The target, a TfoX/Sxy family protein from Actinomycetes: MGDDTADRIRAMLPVPWREKAMFGGLSFMVDDKMLLNVRRGGDLLVRVDPERSEKLVAEHGVAVAEMGAGRSMGPSWLTVPAEQFAGDEQLRVWLDEALAFNRQAVAHPRRRR

The starting antibody Fv: VH: EVQLVESGGGLIQPGGSLRLSCVVSGFTLSDSFISWIRQAPGKGLEWVSVILSGTGAAYADSVKGRFTISRDSSQNTLYLQMNSLRAEDTAVYYCARLFGDIPAWGQGTLVTVSS VL: DIQMTQSPSPLSASVGDRVTITCQASQDISKFLNWYQQKPGKAPKLLIHDATSLEAGVPSRFSGSGSGTDFTFTISSLQPEDIATYYCQQDYSILSTFGGGTKVEIK

Modelled complex:
Amino acid sequence: MGDDTADRIRAMLPVPWREKAMFGGLSFMVDDKMLLNVRRGGDLLVRVDPERSEKLVAEHGVAVAEMGAGRSMGPSWLTVPAEQFAGDEQLRVWLDEALAFNRQAVAHPRRRR
Amino acid sequence: EVQLVESGGGLIQPGGSLRLSCVVSGFTLSDSFISWIRQAPGKGLEWVSVILSGTGAAYADSVKGRFTISRDSSQNTLYLQMNSLRAEDTAVYYCARLFGDIPAWGQGTLVTVSS
Amino acid sequence: DIQMTQSPSPLSASVGDRVTITCQASQDISKFLNWYQQKPGKAPKLLIHDATSLEAGVPSRFSGSGSGTDFTFTISSLQPEDIATYYCQQDYSILSTFGGGTKVEIK
């Protein structure tokens, strides 16, 4: 379950969240949307801005996540191995990416004055 | 009050096509994982397809290449396009939100594929 | 894909009996196992999530146990309204799958 990783995330999140066990791990839900999932085995499944996906993959050596049967989950979903968030500063990078997309992922019409 | 309402079922001949609709309310469709689950008469529950929040979809092997899941978020509607239908596709089709706060199921729509 | 094998199917019991249904996963799924009840003509209703956790409003005669590959669902004292088909369902994978179902009947 990655109890240490979940505790690290709980300590670092600056917004309200809920937790739900699913997808073989523990999902952190922010604003009724999945922020990330702490996978059994220690990896993270992180939801990111799809326009940043290629850069994050190249910079950090991570991969677009797959759902069973070898299918890609699409560019918004990255699998982040434990070594890529071993330090708290590294973990904060991934939390910040996820939070940034979580805010803009709200399907809200363009604001008027 | 989360609700899912399926429609579009009916009687069709083998080889035909149908499009099922699932109108949702009480949650944002584009931010949810929604599944199609089917149940043949007198048989168990069978996962058919899932659409992910953002992009991505997956299909059971038995329907891959024939069925396409999609959504129109402006209409809060999920679709299952079913092509090249076979007798073994006969079932009640449910749309379901299995991975939200509380799982929610529609009441189902019957598809009968018969010559 | 993760295969879920349920037994027995079907099951006959008398009112007041303890009923036990088992579910075996083809790989370790930790506690990511749910139990559903389905009555004829109705959509399935979630009773238990995370192998052991009762949903709100579910009578305490229902319980679940297990982890890994072997899971058990128990009705401690069968009531007439418990006639239904019961399914296990794993949500360890996004490609969620169901057991074959156990139809519980009163003899």

Residues labelled heavy or light belong to the antibody and are numbered sequentially along each chain; all others belong to the target. Every structure and outcome here is a computer prediction, and none has been measured.

The site centres on the turn from A21 to G25, which meets light CDR-L1 and CDR-L3. F23, M67, M73 and W77 offer hydrophobic surface, while R18, D32, K33, R40 and R47 supply charge. Each mutant is built on the best design so far, the incumbent, and compared with it.

## Mutant 1: heavy T55M, light Y92R

Heavy T55 grazes M73, G74 and P75, while light Y92 rests against G24 and shares a backbone hydrogen bond with it. The pair of changes is predicted to weaken binding and is dropped. Heavy M55 finds no steady partner, and light R92 loses G24 and lies near R39. Repulsion between the arginines may contribute.

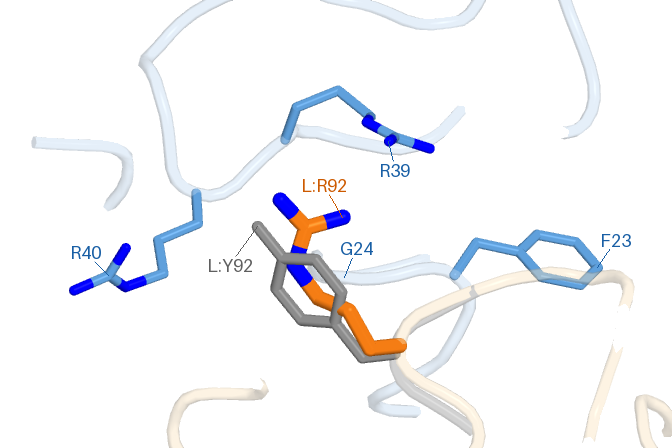
Light Y92R near F23, G24, R39 and R40, with the old side chain gray, the new one orange and target residues blue. The close-ups each come from a single predicted structure, whose polar contacts are dashed; the text follows the consensus of the predictions, so the two can differ.

## Mutant 2: light F32P

Light F32, in CDR-L1, lies across A21, M22, G24 and G25. With proline here, the antibody is expected to be a weaker binder, so phenylalanine stays. The complex cannot be modelled reliably, but proline probably covers little of the turn and may distort its own loop.

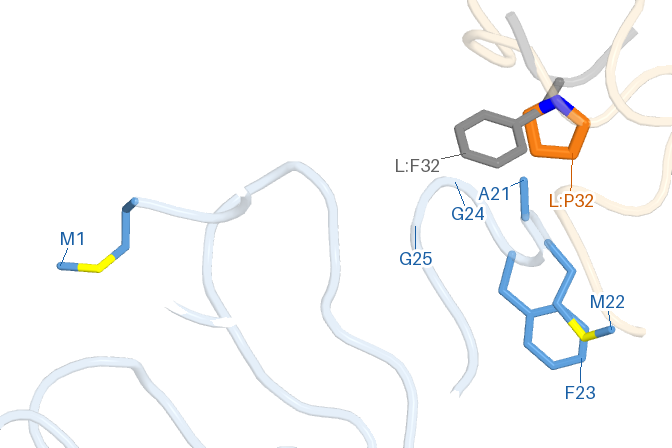
Light F32P beside target residues A21 to G25.

## Mutant 3: light S30H

Light S30 sits against R40. Histidine is predicted to be neutral and is not kept. It adds a hydrogen bond to R40, and new heavy-chain contacts appear with V106 and R71. An exposed hydrogen bond may gain little over those the same groups make with water.

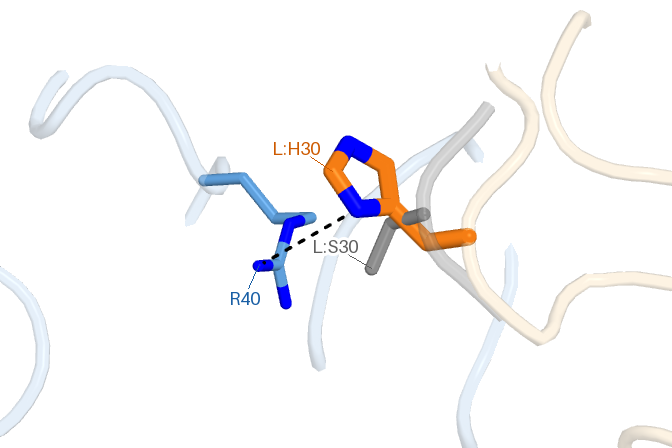
Light S30H beside R40.

## Mutant 4: heavy D31S/G100A

Heavy D31 touches K33 and forms a salt bridge with R47; heavy G100, in CDR-H3, brushes K20. This mutant is predicted to bind more weakly and is set aside. Its placement is uncertain, so the lost charge and crowding by the added methyl both remain possible causes.

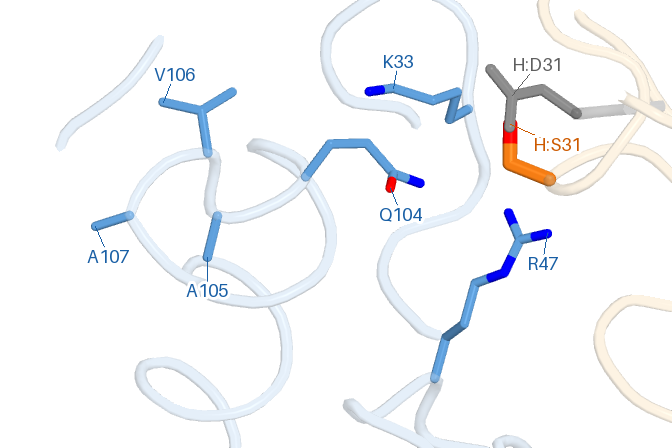
Heavy D31S near K33, R47 and A105.

## Mutant 5: heavy F33L/S53L/T55S, light D91E

Heavy F33 contacts F23 and W77, heavy S53 hydrogen-bonds to W77 through its backbone, and heavy T55 skims the M73 loop. Light D91 makes a backbone hydrogen bond with F23. Together the changes are predicted to diminish binding sharply, and all are discarded. No dependable structure emerges, and no single change can be blamed, though several disturb the surroundings of F23 and W77.

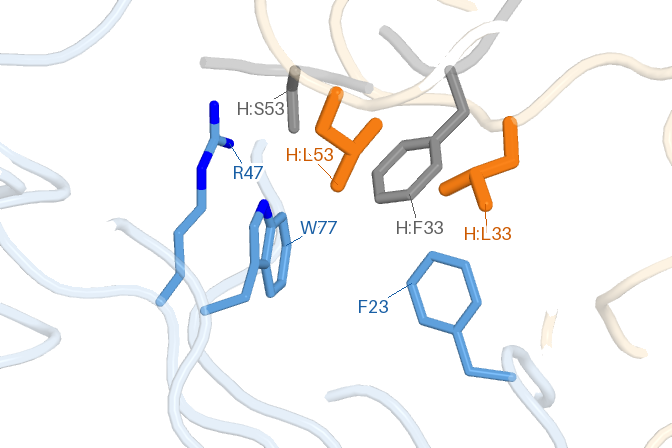
Heavy F33L/S53L with F23, R47 and W77.

## Mutant 6: heavy Y59F

Heavy Y59, in CDR-H2, only just reaches R71. Removing its hydroxyl is predicted to leave binding about the same, and the incumbent stands. Phenylalanine makes the same glancing contact, suggesting that the hydroxyl contributes little.

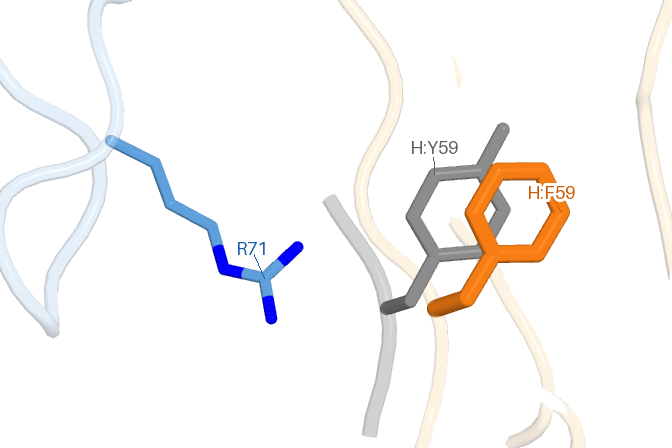
Heavy Y59F near R71.

## Mutant 7: heavy A58L/Y59T

Heavy A58 touches M67, next to heavy Y59 at the rim. The combination is predicted to be neutral and is not adopted. Heavy L58 reaches both M67 and R71, and heavy T59 still grazes R71, but heavy L52 loses M67. One hydrophobic contact may simply replace another.

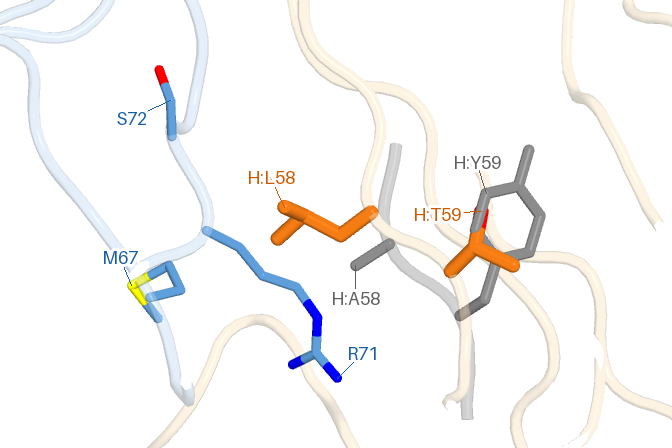
Heavy A58L/Y59T near M67, R71 and S72.

## Mutant 8: heavy T55S/F99W, light D28R/F32W

Heavy F99 contacts F23 and light F32 covers the turn. Heavy T55 is marginal, and light D28 has no steady partner. The mutant is expected to be a much weaker binder and is rejected. Its position on the target is unresolved. The tryptophans may be too large for spaces that fit phenylalanine, although the added positive charge could also matter.

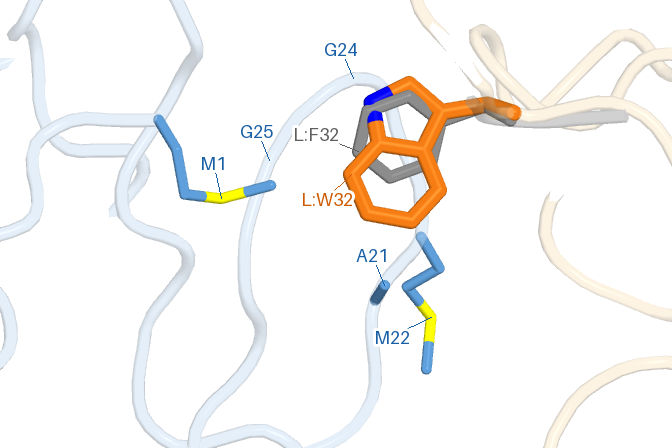
Light F32W, laid onto the earlier design's pose, with A21, M22, G24 and G25.

## Mutant 9: heavy L52Y

Heavy L52 nestles against M67 and M73. Tyrosine is predicted to be strongly deleterious, so leucine remains. There is no trustworthy model of the new contacts, but a long, rigid ring plausibly lacks room beside the methionines.

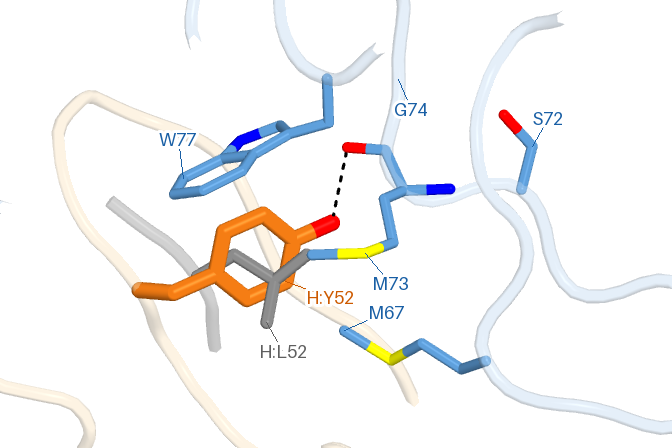
Heavy L52Y near M67, M73 and W77.

## Mutant 10: heavy D101L

Heavy D101, in CDR-H3, forms a salt bridge with R18 but also lies near the like-charged D32. Leucine is predicted to strengthen binding greatly, and this mutant becomes the incumbent. Heavy L101 lies against R18 and M29, and its backbone hydrogen-bonds to K20. Relief from repulsion and new nonpolar contact probably outweigh the salt bridge. Remember that an arginine's stem offers packing surface as well.

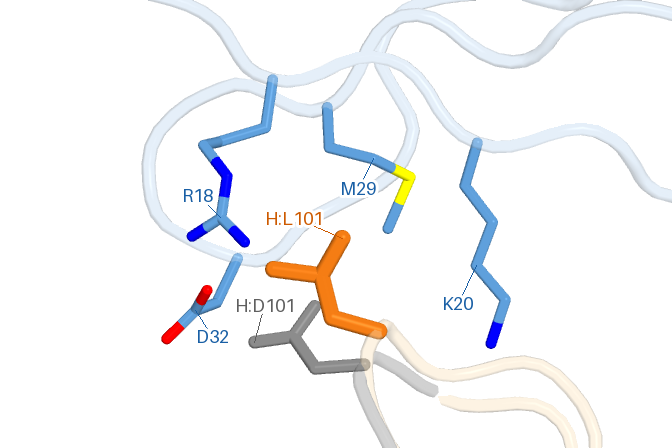
Heavy D101L among R18, K20, M29 and D32.

## Mutant 11: heavy D31N

In the new incumbent, heavy D31 touches K33 and A105 and still pairs with R47. Asparagine is predicted to diminish binding and is not retained here. It keeps K33 and hydrogen-bonds to R47 and the A105 backbone. Because the two side chains are similar in shape, lost charge is the likely cost.

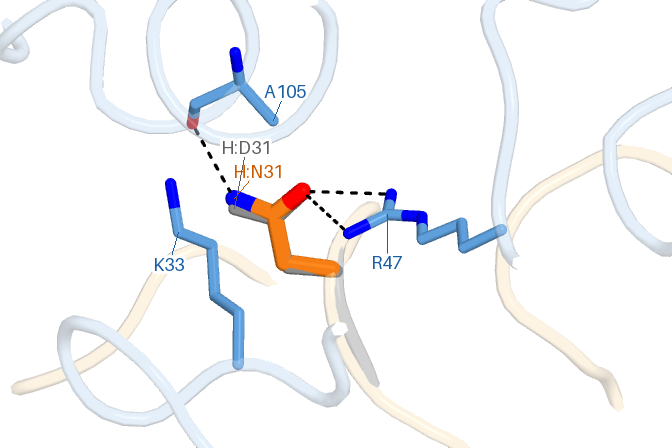
Heavy D31N with K33, R47 and A105.

## Mutant 12: heavy S30T/T55N/L101F, light D50Q

Heavy L101 contacts R18, K20 and M29. The others touch only lightly: heavy S30 at R47, heavy T55 at G74 and P75, and light D50 at A21. The set is predicted to be neutral, leaving the incumbent in place. Heavy F101 preserves the leucine's contacts and leans on K20, light Q50 settles against A21, and heavy D61 pairs with R71. Heavy T30 stays marginal and heavy N55 loses contact. Heavy 101 seems to accept another hydrophobic residue, though offsetting effects are possible.

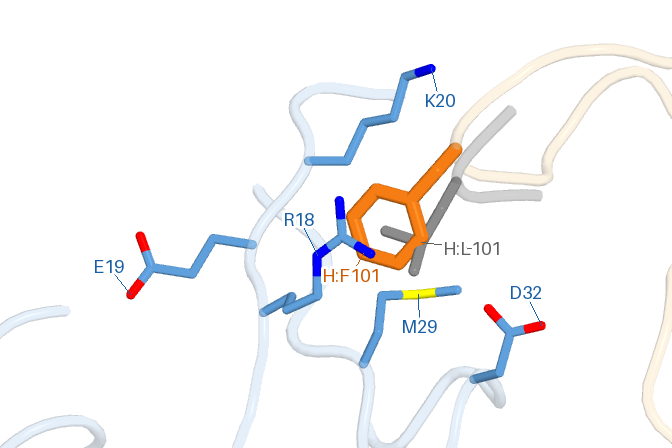
Heavy L101F among R18, K20, M29 and D32.

## Mutant 13: heavy G100D

Heavy G100 now hydrogen-bonds to K20 through its backbone. With aspartate, the antibody is predicted to bind far more weakly, and glycine is kept. The hydrogen bond survives, while light L95 loses R71. These contacts do not explain so large an effect; a tight space or a carboxylate near D32 might.

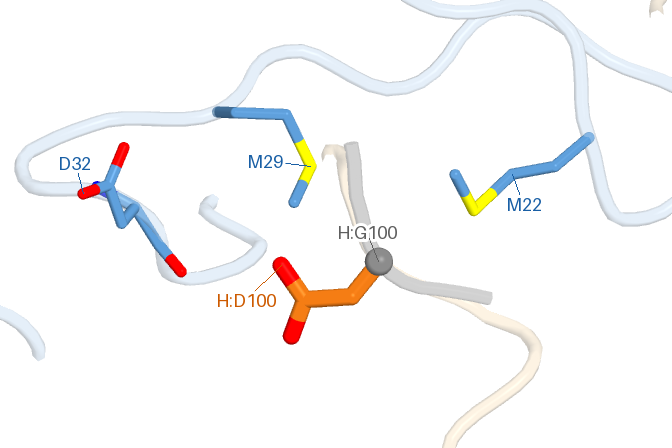
Heavy G100D near M22, M29 and D32.

## Mutant 14: heavy D31S/F33Y/S53D, light F32Y

Heavy D31 pairs with R47, heavy F33 contacts F23, M73 and W77, heavy S53 hydrogen-bonds to W77, and light F32 covers the turn. These changes are predicted to weaken binding severely and go no further. Heavy D53 takes over the R47 salt bridge, light Y32 hydrogen-bonds to the G25 backbone, and heavy Y33 hydrogen-bonds to W77 but loses F23 and M73. The new polar contacts may not repay the lost hydrophobic packing, though no change is isolated.

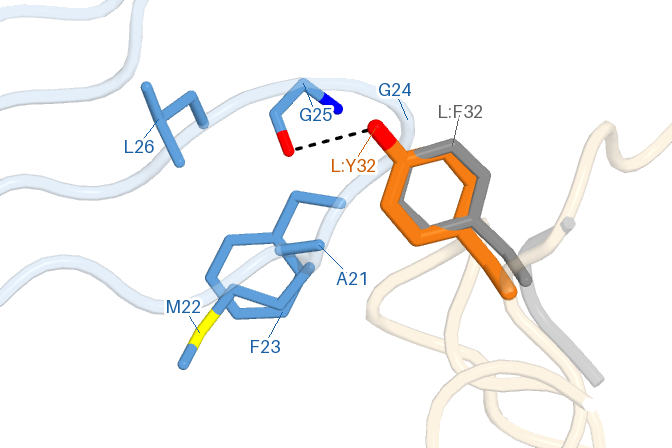
Light F32Y beside target residues A21 to L26.

## Mutant 15: heavy D31N/L52A, light S30D/I94P

Heavy D31 engages K33, R47 and A105, and heavy L52 touches M67 and M73. Light S30 meets R40, and light I94 contacts F23, M67 and M73. The combination is predicted to boost binding and becomes the incumbent.

Light D30 gains a salt bridge with R40. Heavy A52 keeps M73 and light P94 keeps F23 and M67, while heavy A58 loses M67. Heavy N31 and the backbone of heavy S30 hydrogen-bond to R47. Since heavy D31N was unfavorable alone, the other changes probably compensate for it or alter its setting, but credit cannot be divided among them.

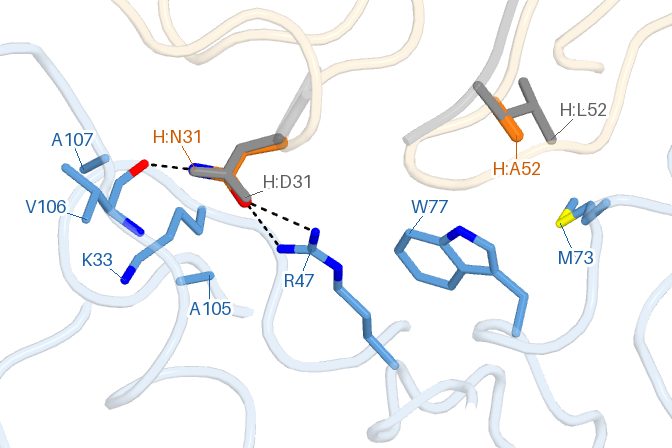
Heavy D31N/L52A with K33, R47, M73 and W77.

## Mutant 16: heavy S53A, light K31S

Heavy S53 rests against W77 and hydrogen-bonds to it through the backbone; light K31 has no steady partner. The pair is predicted to be beneficial and is carried forward. Heavy A53 retains both interactions, and light S31 brushes R40. Light F32, H49 and D50 gain contact with R40, K20 and A21 respectively, although light D28 loses a salt bridge with R40. Removing a positive charge near R40 may help, as may placing a methyl beside W77.

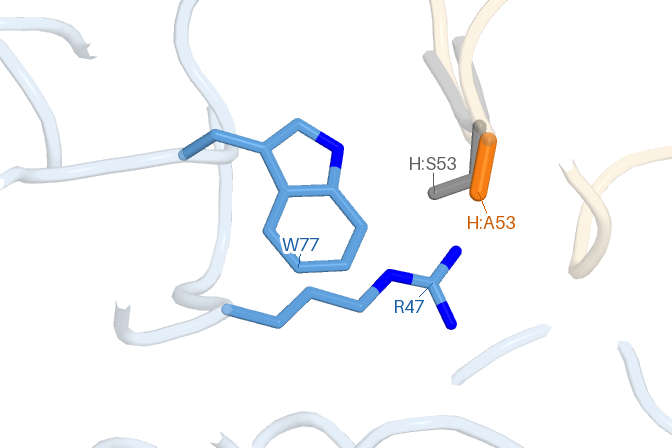
Heavy S53A near R47 and W77.

## Mutant 17: heavy A53F

Heavy A53 holds W77 through its backbone and by close packing. Phenylalanine is predicted to be highly deleterious and is not kept. The ring touches R47 and W77, but the backbone hydrogen bond disappears, suggesting that its bulk pushes the loop away.

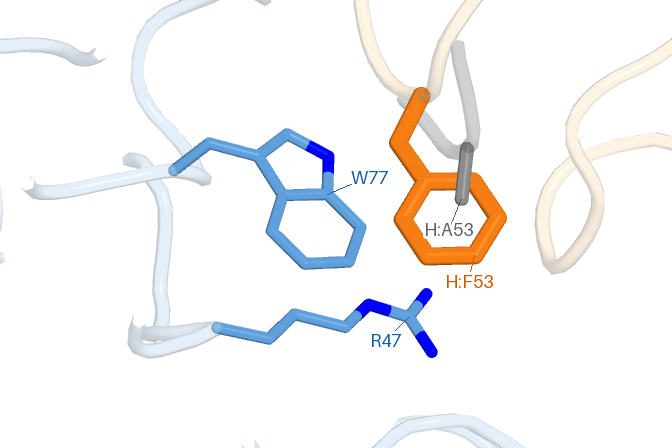
Heavy A53F near R47 and W77.

## What this target wants

The best design is mutant 16, which carries heavy D31N/L52A/S53A/D101L and light S30D/K31S/I94P. Its complex is modelled with confidence, and it is predicted to bind much more tightly than the starting antibody.

Its sequence: VH: EVQLVESGGGLIQPGGSLRLSCVVSGFTLSNSFISWIRQAPGKGLEWVSVIAAGTGAAYADSVKGRFTISRDSSQNTLYLQMNSLRAEDTAVYYCARLFGLIPAWGQGTLVTVSS VL: DIQMTQSPSPLSASVGDRVTITCQASQDIDSFLNWYQQKPGKAPKLLIHDATSLEAGVPSRFSGSGSGTDFTFTISSLQPEDIATYYCQQDYSPLSTFGGGTKVEIK

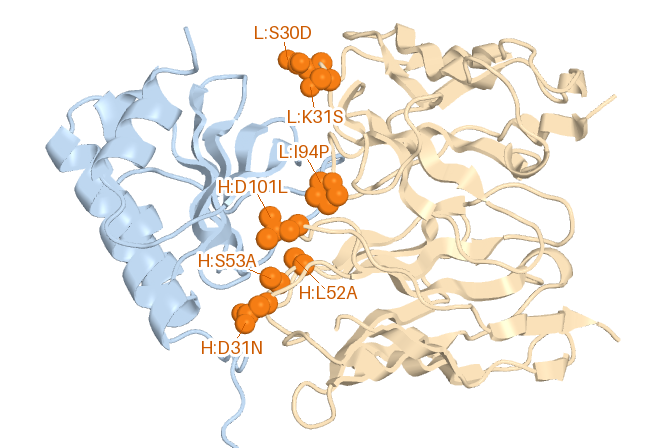
The final complex, with the target pale blue, the antibody pale orange and side chains that differ from the start as orange spheres.

The predictions favor a hydrophobic residue at heavy 101, against R18 and M29 and near D32; replacing aspartate with leucine here is the clearest single gain. They also favor keeping the core around the target's turn: phenylalanine at heavy 33, heavy 99 and light 32, and the backbone hydrogen bonds from light D91 and Y92 to F23 and G24. Much of the support for this core comes from mutants with several changes.

Small residues are favored at heavy 53 beside W77, and glycine at heavy 100. Heavy 52 accepts leucine or alanine, the latter tested only in a set that includes light P94. Toward the rim, acidic residues complement the target's arginines: light D30 pairs with R40, and aspartate at heavy 31 outperforms asparagine in the direct comparison. Heavy 58 and 59 appear tolerant.

The predictions argue against aromatic bulk at heavy 52 or 53, aspartate at heavy 100 or 101, proline at light 32 and, less certainly, positive charge near R39 and R40.